# Nanobody changes against an AraC family transcriptional regulator

The target is an AraC family transcriptional regulator from Caballeronia insecticola, possibly a single domain of it.

Target sequence: MASFTTFTQRPSINDMRLSIFALDGVFDTGLTALLDTFATANELAALQGFDAAPVEVNLVGVRRRVRTALGFSAMVEPLSAVRQPDWVVVPARHAN

Starting nanobody, numbered sequentially along the chain: EVQLVESGGGLVQPGGSLRLSCTTSTSIGSILNHGWYRQAPGKQRELVASISRRGRTNYADSMKGRFTISRDNARNTVFLEMNNLTTEDTAVYYCNAIERATAPNLDVYWGQGTQVTVSS

Modelled complex:
Amino acid sequence: MASFTTFTQRPSINDMRLSIFALDGVFDTGLTALLDTFATANELAALQGFDAAPVEVNLVGVRRRVRTALGFSAMVEPLSAVRQPDWVVVPARHAN
Amino acid sequence: EVQLVESGGGLVQPGGSLRLSCTTSTSIGSILNHGWYRQAPGKQRELVASISRRGRTNYADSMKGRFTISRDNARNTVFLEMNNLTTEDTAVYYCNAIERATAPNLDVYWGQGTQVTVSS
């Protein structure tokens, strides 16, 4: 069932946009700790009813996939596909 | 996709009461949090009350004691009972719902709003 508002003046909640820019060779622990931290924070805030907008987290990269230091692949968004973030974090990666 | 439909707004005299309803298109048990917000002309949107899936409620300080948020899971509906209304309560009232999306993100859904006018 689809019922859509033809116009909306939704009240805005202050949004925080975070981009995690993952490069090939990114350390798995650093990447997953960031993802788990924000996933947990967003869920707990909602479950406790805090008046805080969830943090929007985008995993971005150069191509559609990033290969981690341990050899896993993760799907990422290209930079052009995400709106300008408030913060950018570049997790550490394997150096040459 | 969650759809939210507010109802119960209208014109009321000072000192009066209204009950707002927000009916969802999905089981309330899947939603992490519902909130009621309001926005008066020329003012910023403000939280009025919220209720989480666990039943924890929060109220803005100025509404404490006058407003009550509650939930009826069988009807997929969240209510806001507003008592002892004053002209300062005149605003468009919106409900929202927060649902888990692909981690770490959540989805936030908003209703279209219902007008509450407190006037002699």
């Amino acid at each position: 069932m689809a019922s859509f508002t033809t116009f909306t003046q939704r009240p805005s909640i202050n949004d925080m946009r975070l981009s995690i820019f993952a490069l090939d060779g990114v350390f798995d622990t650093g990447l997953t700790a960031l993802l788990d931290t924000f996933a947990t924070a967003n869920e707990l805030a909602a479950l406790q009813g805090f008046d805080a907008a969830p943090v929007e987290v985008n995993l971005v990269g150069v191509r559609r996939r990033v290969r981690t230091a341990l050899g896993f692949s993760a799907m990422v968004e290209p930079l052009s596909a995400v709106r300008q973030p408030d913060w950018v974090v570049v997790p550490a990666r394997h150096a040459n | 996709e969650v759809q939210l439909v507010e109802s119960g707004g209208g014109l009321v005299q000072p000192g009066g009461s209204l009950r707002l309803s927000c009916t969802t298109s999905t089981s309330i048990g899947s939603i992490l949090n519902h909130g009621w917000y309001r926005q008066a002309p020329g003012k910023q949107r403000e939280l009025v009350a919220s209720i989480s899936r666990r039943g924890r409620t929060n109220y803005a300080d100025s509404m404490k004691g006058r407003f009550t948020i509650s939930r009826d899971n069988a009807r997929n509906t969240v209510f806001l009972e507003m008592n002892n209304l004053t002209t300062e309560d005149t605003a468009v009232y919106y409900c929202n719902a927060i649902e888990r999306a692909t981690a770490p993100n959540l989805d936030v859904y908003w209703g279209q709003g219902t007008q509450v006018t407190v006037s002699s």

All structures and binding effects described here are computed predictions rather than measurements.

## L32I

The binder's Leu32, in CDR1, lies against the target's helical residues Ala46 and Leu47. The predicted effect of L32I on binding, judged against the starting design, is a reduction. No reliable pose emerges. Isoleucine is similarly hydrophobic but branches nearer the backbone, so shape may matter here. The starting design remains the running best.

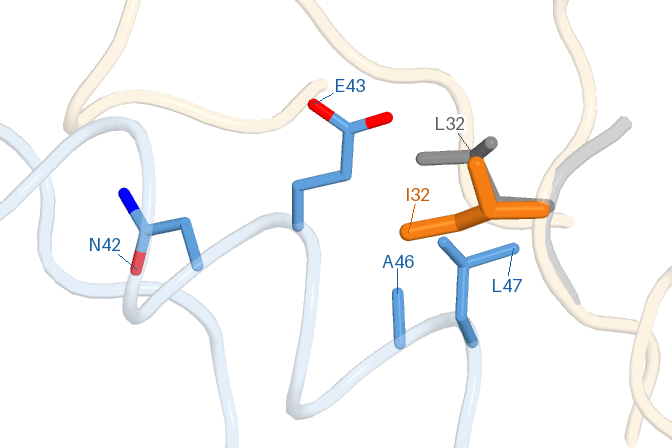
L32I overlaid on the earlier pose near target Asn42, Glu43, Ala46 and Leu47, with the old side chain gray, the new one orange and target residues blue. The close-ups each come from a single predicted structure, whose polar contacts are dashed; some don't hold up in repeat predictions, and the text doesn't count them.

## R53M

The binder's Arg53, in CDR2, rests on target Leu47. Versus the running best, the R53M variant is predicted to be the stronger binder. Methionine keeps the contact, and a shift in pose lets binder Arg56 hydrogen-bond to target Gln48. A flexible, uncharged side chain plausibly suits the leucine surface better than a charged one. R53M is carried forward.

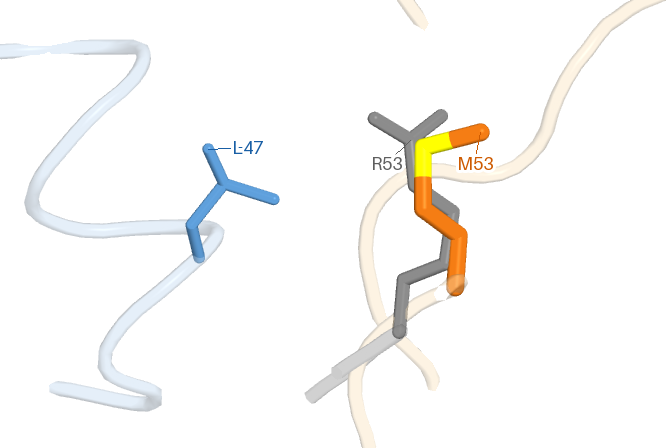
R53M beside target Leu47.

## A103Y

In CDR3, the binder's Ala103 only grazes target Ala39. Against the running best, A103Y gives stronger predicted binding. Tyrosine lies against target Asp36 and Ala39 and hydrogen-bonds to Asp36, apparently using helix surface that alanine cannot reach. The pose shifts, separating binder Arg45 from target Pro11 and binder Pro104 from target Phe38. A103Y joins the running best.

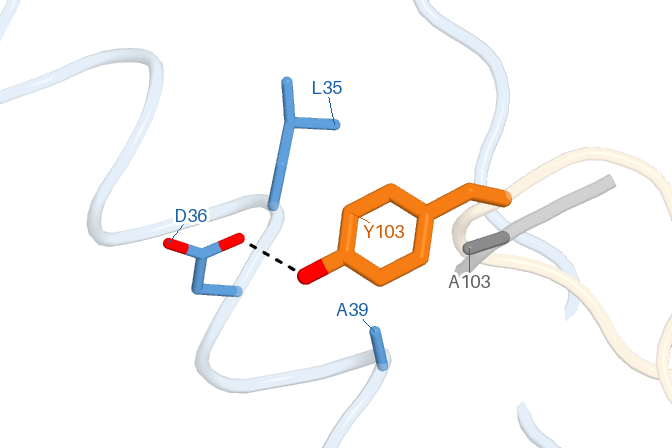
A103Y with target Leu35, Asp36 and Ala39.

## R56F/I98V/N105I

The binder's Arg56 touches and hydrogen-bonds to target Gln48. In CDR3, Ile98 contacts target Ala46, while Asn105 lies against target Val57 and hydrogen-bonds to its backbone. The predicted consequence of R56F/I98V/N105I is greatly weakened binding. The complex cannot be placed with confidence. Replacing two hydrogen-bonding side chains with nonpolar ones could be costly, but no single change can be blamed, and none is kept.

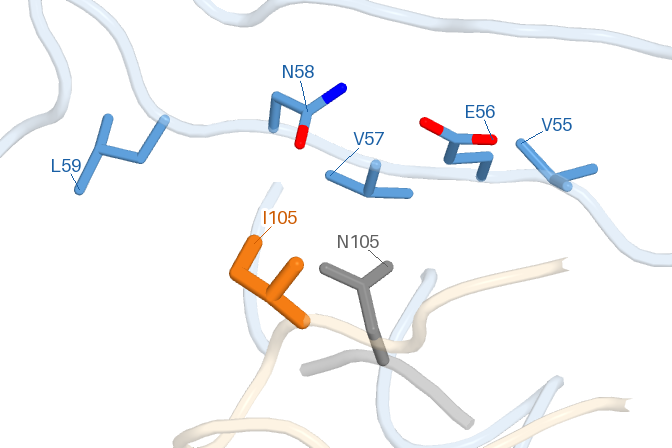
N105I near target residues Val55 to Leu59.

## N58F/I98K/P104V

The binder's Asn58, in CDR2, hydrogen-bonds to the backbone of target Gln48. Ile98 meets target Ala46, and Pro104 sits against target Leu35, Ala39 and Val57. It seems from the prediction that N58F/I98K/P104V, when placed in the running best, is highly unfavorable to binding. No dependable pose is found. Phenylalanine cannot make asparagine's side-chain hydrogen bond, and lysine brings charge to a nonpolar contact, though the effects of the three changes cannot be separated. The running best stands.

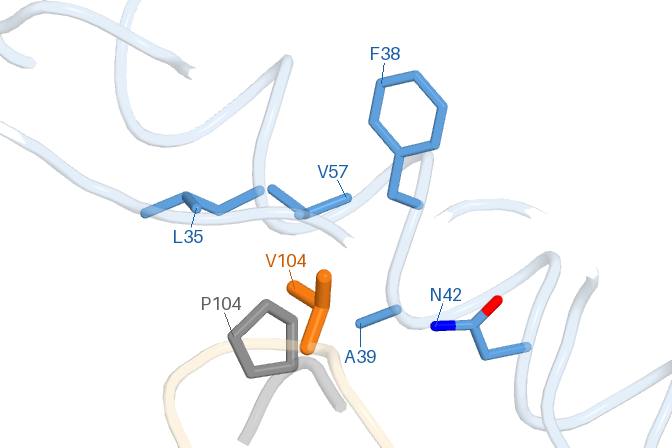
P104V among target Leu35, Phe38, Ala39, Asn42 and Val57.

## L32Y/R56Q/I98V

The binder's Leu32 touches target Ala46 and Leu47, Arg56 bonds to target Gln48, and Ile98 touches target Ala46. The computed effect of L32Y/R56Q/I98V on binding, judged against the running best, is a reduction.

Tyr32 hydrogen-bonds to target Glu43 and keeps Leu47 but leaves Ala46. Val98 retains Ala46, while Gln56 finds no lasting partner. As the pose shifts, binder Asn33 and Ser52 lose their packing on target Ala46 and Leu47, respectively, and the binder's own framework Leu47 trades target Asp51 for Gly49. The new hydrogen bond apparently does not offset the losses, and the changes are dropped.

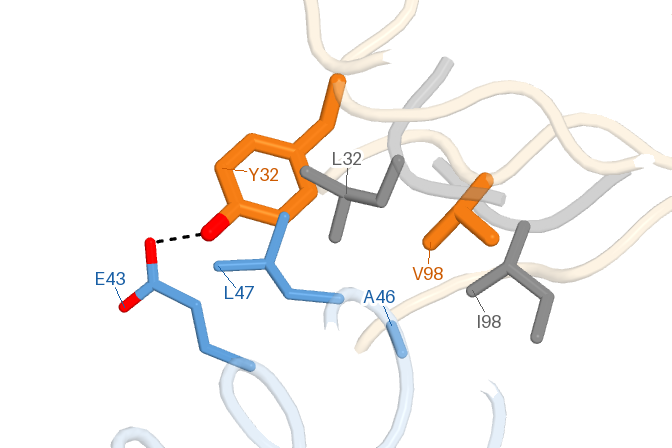
L32Y and I98V with target Glu43, Ala46 and Leu47.

## N33Y

The binder's Asn33, in CDR1, rests against target Ala46. Versus the running best, the N33Y variant is predicted to be about as good a binder. It adopts a different pose, in which tyrosine hydrogen-bonds to target Glu43 and lies against Glu43 and Leu47. One arrangement seems to be exchanged for another of similar value, and Asn33 stays.

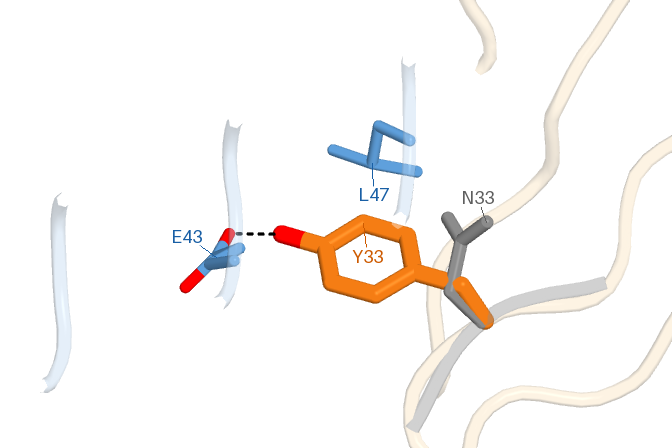
N33Y near target Glu43 and Leu47, with the earlier binder overlaid on the new pose.

## S52N/R54Y/P104V

In CDR2, the binder's Ser52 touches target Leu47 and hydrogen-bonds to its backbone, while Arg54 has no consistent partner. Pro104 contacts target Leu35, Ala39 and Val57. Compared with the running best, S52N/R54Y/P104V is modelled as stronger.

Asn52 preserves both of serine's interactions, and Tyr54 adds a ring against target Leu47. Val104 keeps proline's contacts, recovers target Phe38 and hydrogen-bonds through its backbone to target Asn42. With the accompanying shift, binder Arg56 and Asn58 release target Gln48. Fuller coverage of both hydrophobic patches may explain the gain, although no change can be credited alone. Valine at 104 is evidently acceptable in this setting, despite the result for N58F/I98K/P104V. All three changes are carried forward.

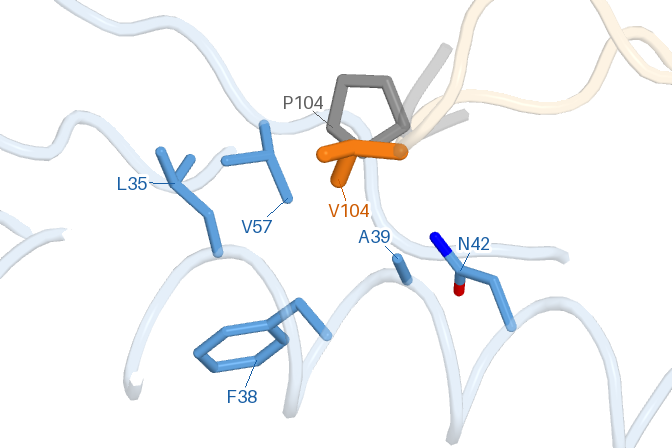
P104V, from S52N/R54Y/P104V, with target Leu35, Phe38, Ala39, Asn42 and Val57.

## Y103L

The binder's Tyr103 hydrogen-bonds to target Asp36 and lies against Asp36 and Ala39. The expected consequence of Y103L is much weaker binding. Leucine, shorter and unable to donate a side-chain hydrogen bond, makes no persistent contact, which probably accounts for the loss. In the shifted pose, binder Asn33 and Asn58 bond to the target backbone at Ala46 and Gln48, respectively, but binder Val108 leaves target Pro54. Tyrosine is retained.

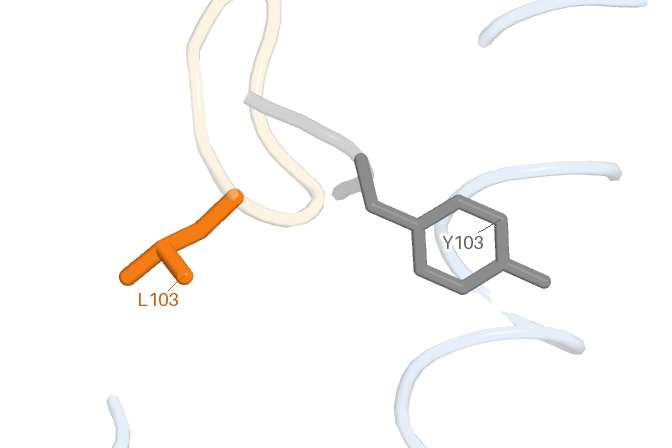
Y103L, with the earlier binder overlaid on the new pose.

## N52Q/M53Q/N105S

The binder's Asn52 and Met53 both touch target Leu47, with Asn52 bonding to its backbone. Asn105 similarly touches and bonds to target Val57. Placed in the running best, N52Q/M53Q/N105S appears very unfavorable to predicted binding. The pose is too uncertain to interpret. Altering the reach of two backbone-binding side chains while making position 53 polar offers several possible causes, none isolated. The running best is unchanged.

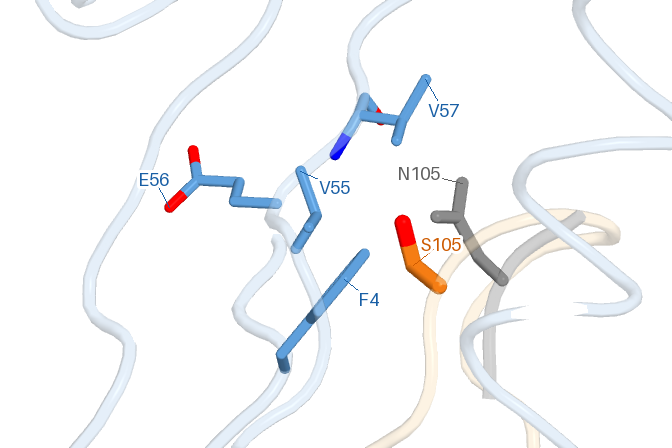
N105S near target Phe4, Val55, Glu56 and Val57.

## Y103F

Y103F removes only the hydroxyl from the binder's Tyr103, which contacts target Asp36 and Ala39. The predicted effect on binding, judged against the running best, is a large reduction. Phenylalanine still touches both residues and adds target Leu35, but the hydrogen bond to Asp36 is gone. This close comparison suggests that the hydroxyl supplies much of tyrosine's value. The change is not kept.

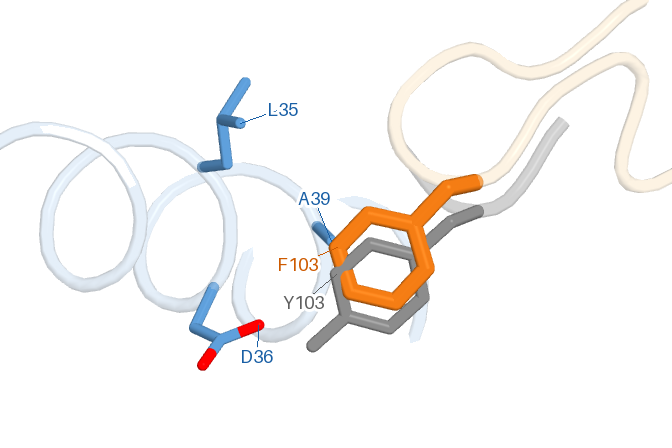
Y103F with target Leu35, Asp36 and Ala39.

## Y103S

Y103S puts a small hydroxyl-bearing side chain where the binder's Tyr103 meets target Asp36 and Ala39. Versus the running best, the variant is expected to be a far weaker binder. Serine holds no stable contact, and the pose shifts, parting binder Val108 from target Pro54. A hydroxyl seems useful only if it can reach the aspartate. Tyr103 stays.

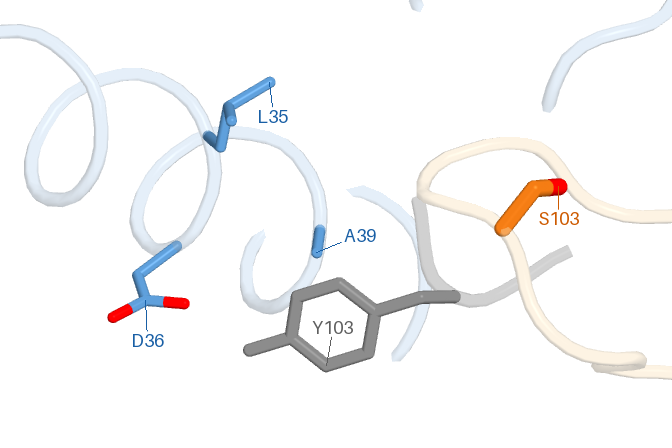
Y103S with target Leu35, Asp36 and Ala39.

## Y103H

Y103H substitutes a smaller, polar ring for the binder's Tyr103 at target Asp36 and Ala39. Against the running best, its predicted binding is much weaker. Histidine hydrogen-bonds to Asp36 and touches Ala39, but no longer packs against Asp36. The bond alone therefore seems insufficient without tyrosine's fit, and the running best stands.

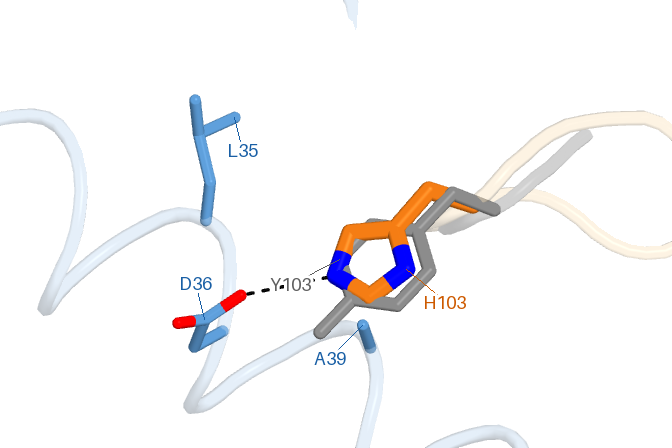
Y103H with target Leu35, Asp36 and Ala39.

## N33L/N52D/Y103K

The binder's Asn33 touches target Ala46, Asn52 touches and bonds to target Leu47, and Tyr103 engages target Asp36 and Ala39. The computed consequence of N33L/N52D/Y103K is severely weakened binding.

Leu33 contacts both Ala46 and Leu47. Asp52 stays against Leu47 but loses the backbone bond, perhaps because it lacks asparagine's amide donor, and Lys103 has no steady partner. The shifted pose also separates binder Leu32 from target Ala46, and binder Met53 and Tyr54 from target Leu47. Losing tyrosine might suffice to explain the result, but the other changes may contribute. None is adopted.

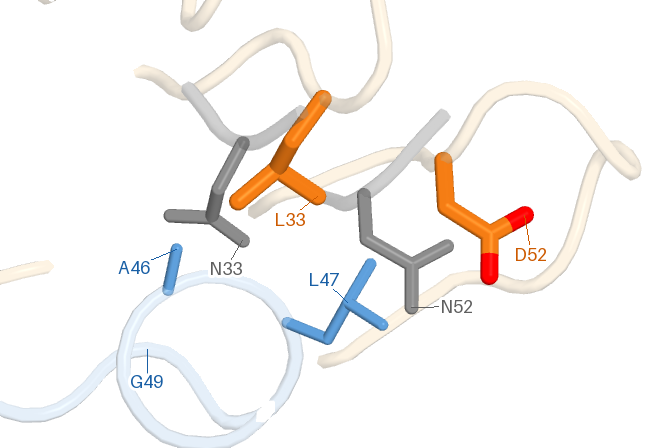
N33L and N52D with target Ala46, Leu47 and Gly49.

## Y103R

Y103R introduces a positive charge where the binder's Tyr103 bonds to target Asp36 and covers Ala39. It seems that this change, when placed in the running best, is strongly unfavorable to modelled binding. Arginine forms a salt bridge with Asp36 in a shifted pose, but loses the packing on both residues. Charge pairing apparently cannot replace the ring's contacts, so tyrosine remains.

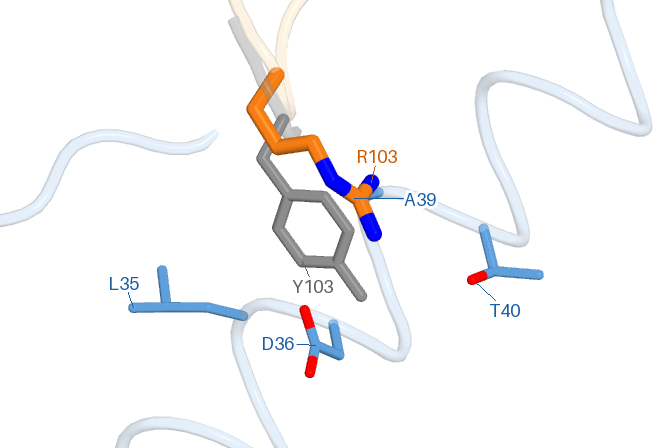
Y103R with target Leu35, Asp36, Ala39 and Thr40.

## Y103W

Y103W enlarges the ring with which the binder's Tyr103 meets target Asp36 and Ala39. The predicted effect on binding, judged against the running best, is a reduction, though a smaller one than for the other replacements of this tyrosine. Tryptophan hydrogen-bonds to Asp36 and packs only on Ala39. The pose shifts, and binder Leu106 and Val108 both leave target Pro54. A large ring with a donor may partly imitate tyrosine, while its bulk displaces the loop. The change is not kept.

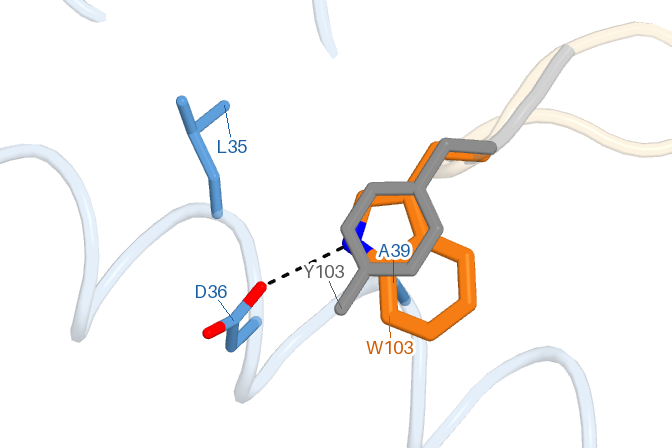
Y103W near target Leu35, Asp36 and Ala39, with the earlier binder overlaid on the new pose.

## S52N/R53M/R54Y/A103Y/P104V in combination

The best design overall carries these five changes. It has a confidently modelled interface and is predicted to bind far better than the starting nanobody.

Its sequence is: EVQLVESGGGLVQPGGSLRLSCTTSTSIGSILNHGWYRQAPGKQRELVASINMYGRTNYADSMKGRFTISRDNARNTVFLEMNNLTTEDTAVYYCNAIERATYVNLDVYWGQGTQVTVSS

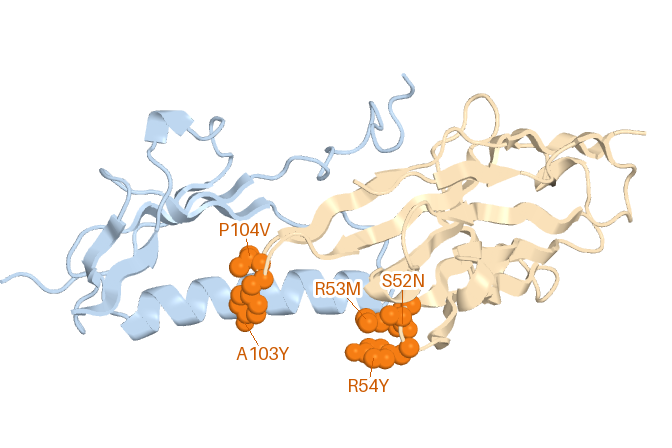
The whole final complex, with the target pale blue, the binder pale orange and the side chains that differ from the start as orange spheres.

## What the predictions favor against this target

The predictions favor tyrosine at binder position 103, the only residue tried that both hydrogen-bonds to target Asp36 and packs against Asp36 and Ala39. Beside it, a compact nonpolar residue such as Val104 suits target Leu35, Phe38, Ala39 and Val57. The rest of this CDR3 stretch holds a salt bridge from Arg100 to target Glu43, a hydrogen bond from Asn105 to the backbone of target Val57, and contacts from Leu106 and Val108 to target Pro54, although none of these is tested alone.

Around target Ala46 and Leu47, the favored binder surface is uncharged and largely hydrophobic. It comprises Leu32, Met53, Tyr54 and Ile98, with Asn33 alongside and Asn52 bonding to the target backbone. Of these, only positions 32 and 53 show a preference in single changes. Contacts with target Gln48 appear dispensable.

The predictions argue against isoleucine at binder position 32 and against replacing Tyr103, even with a residue that keeps a polar link to target Asp36. They also suggest caution with combined changes that disturb the backbone hydrogen bonds of Asn52 or Asn105.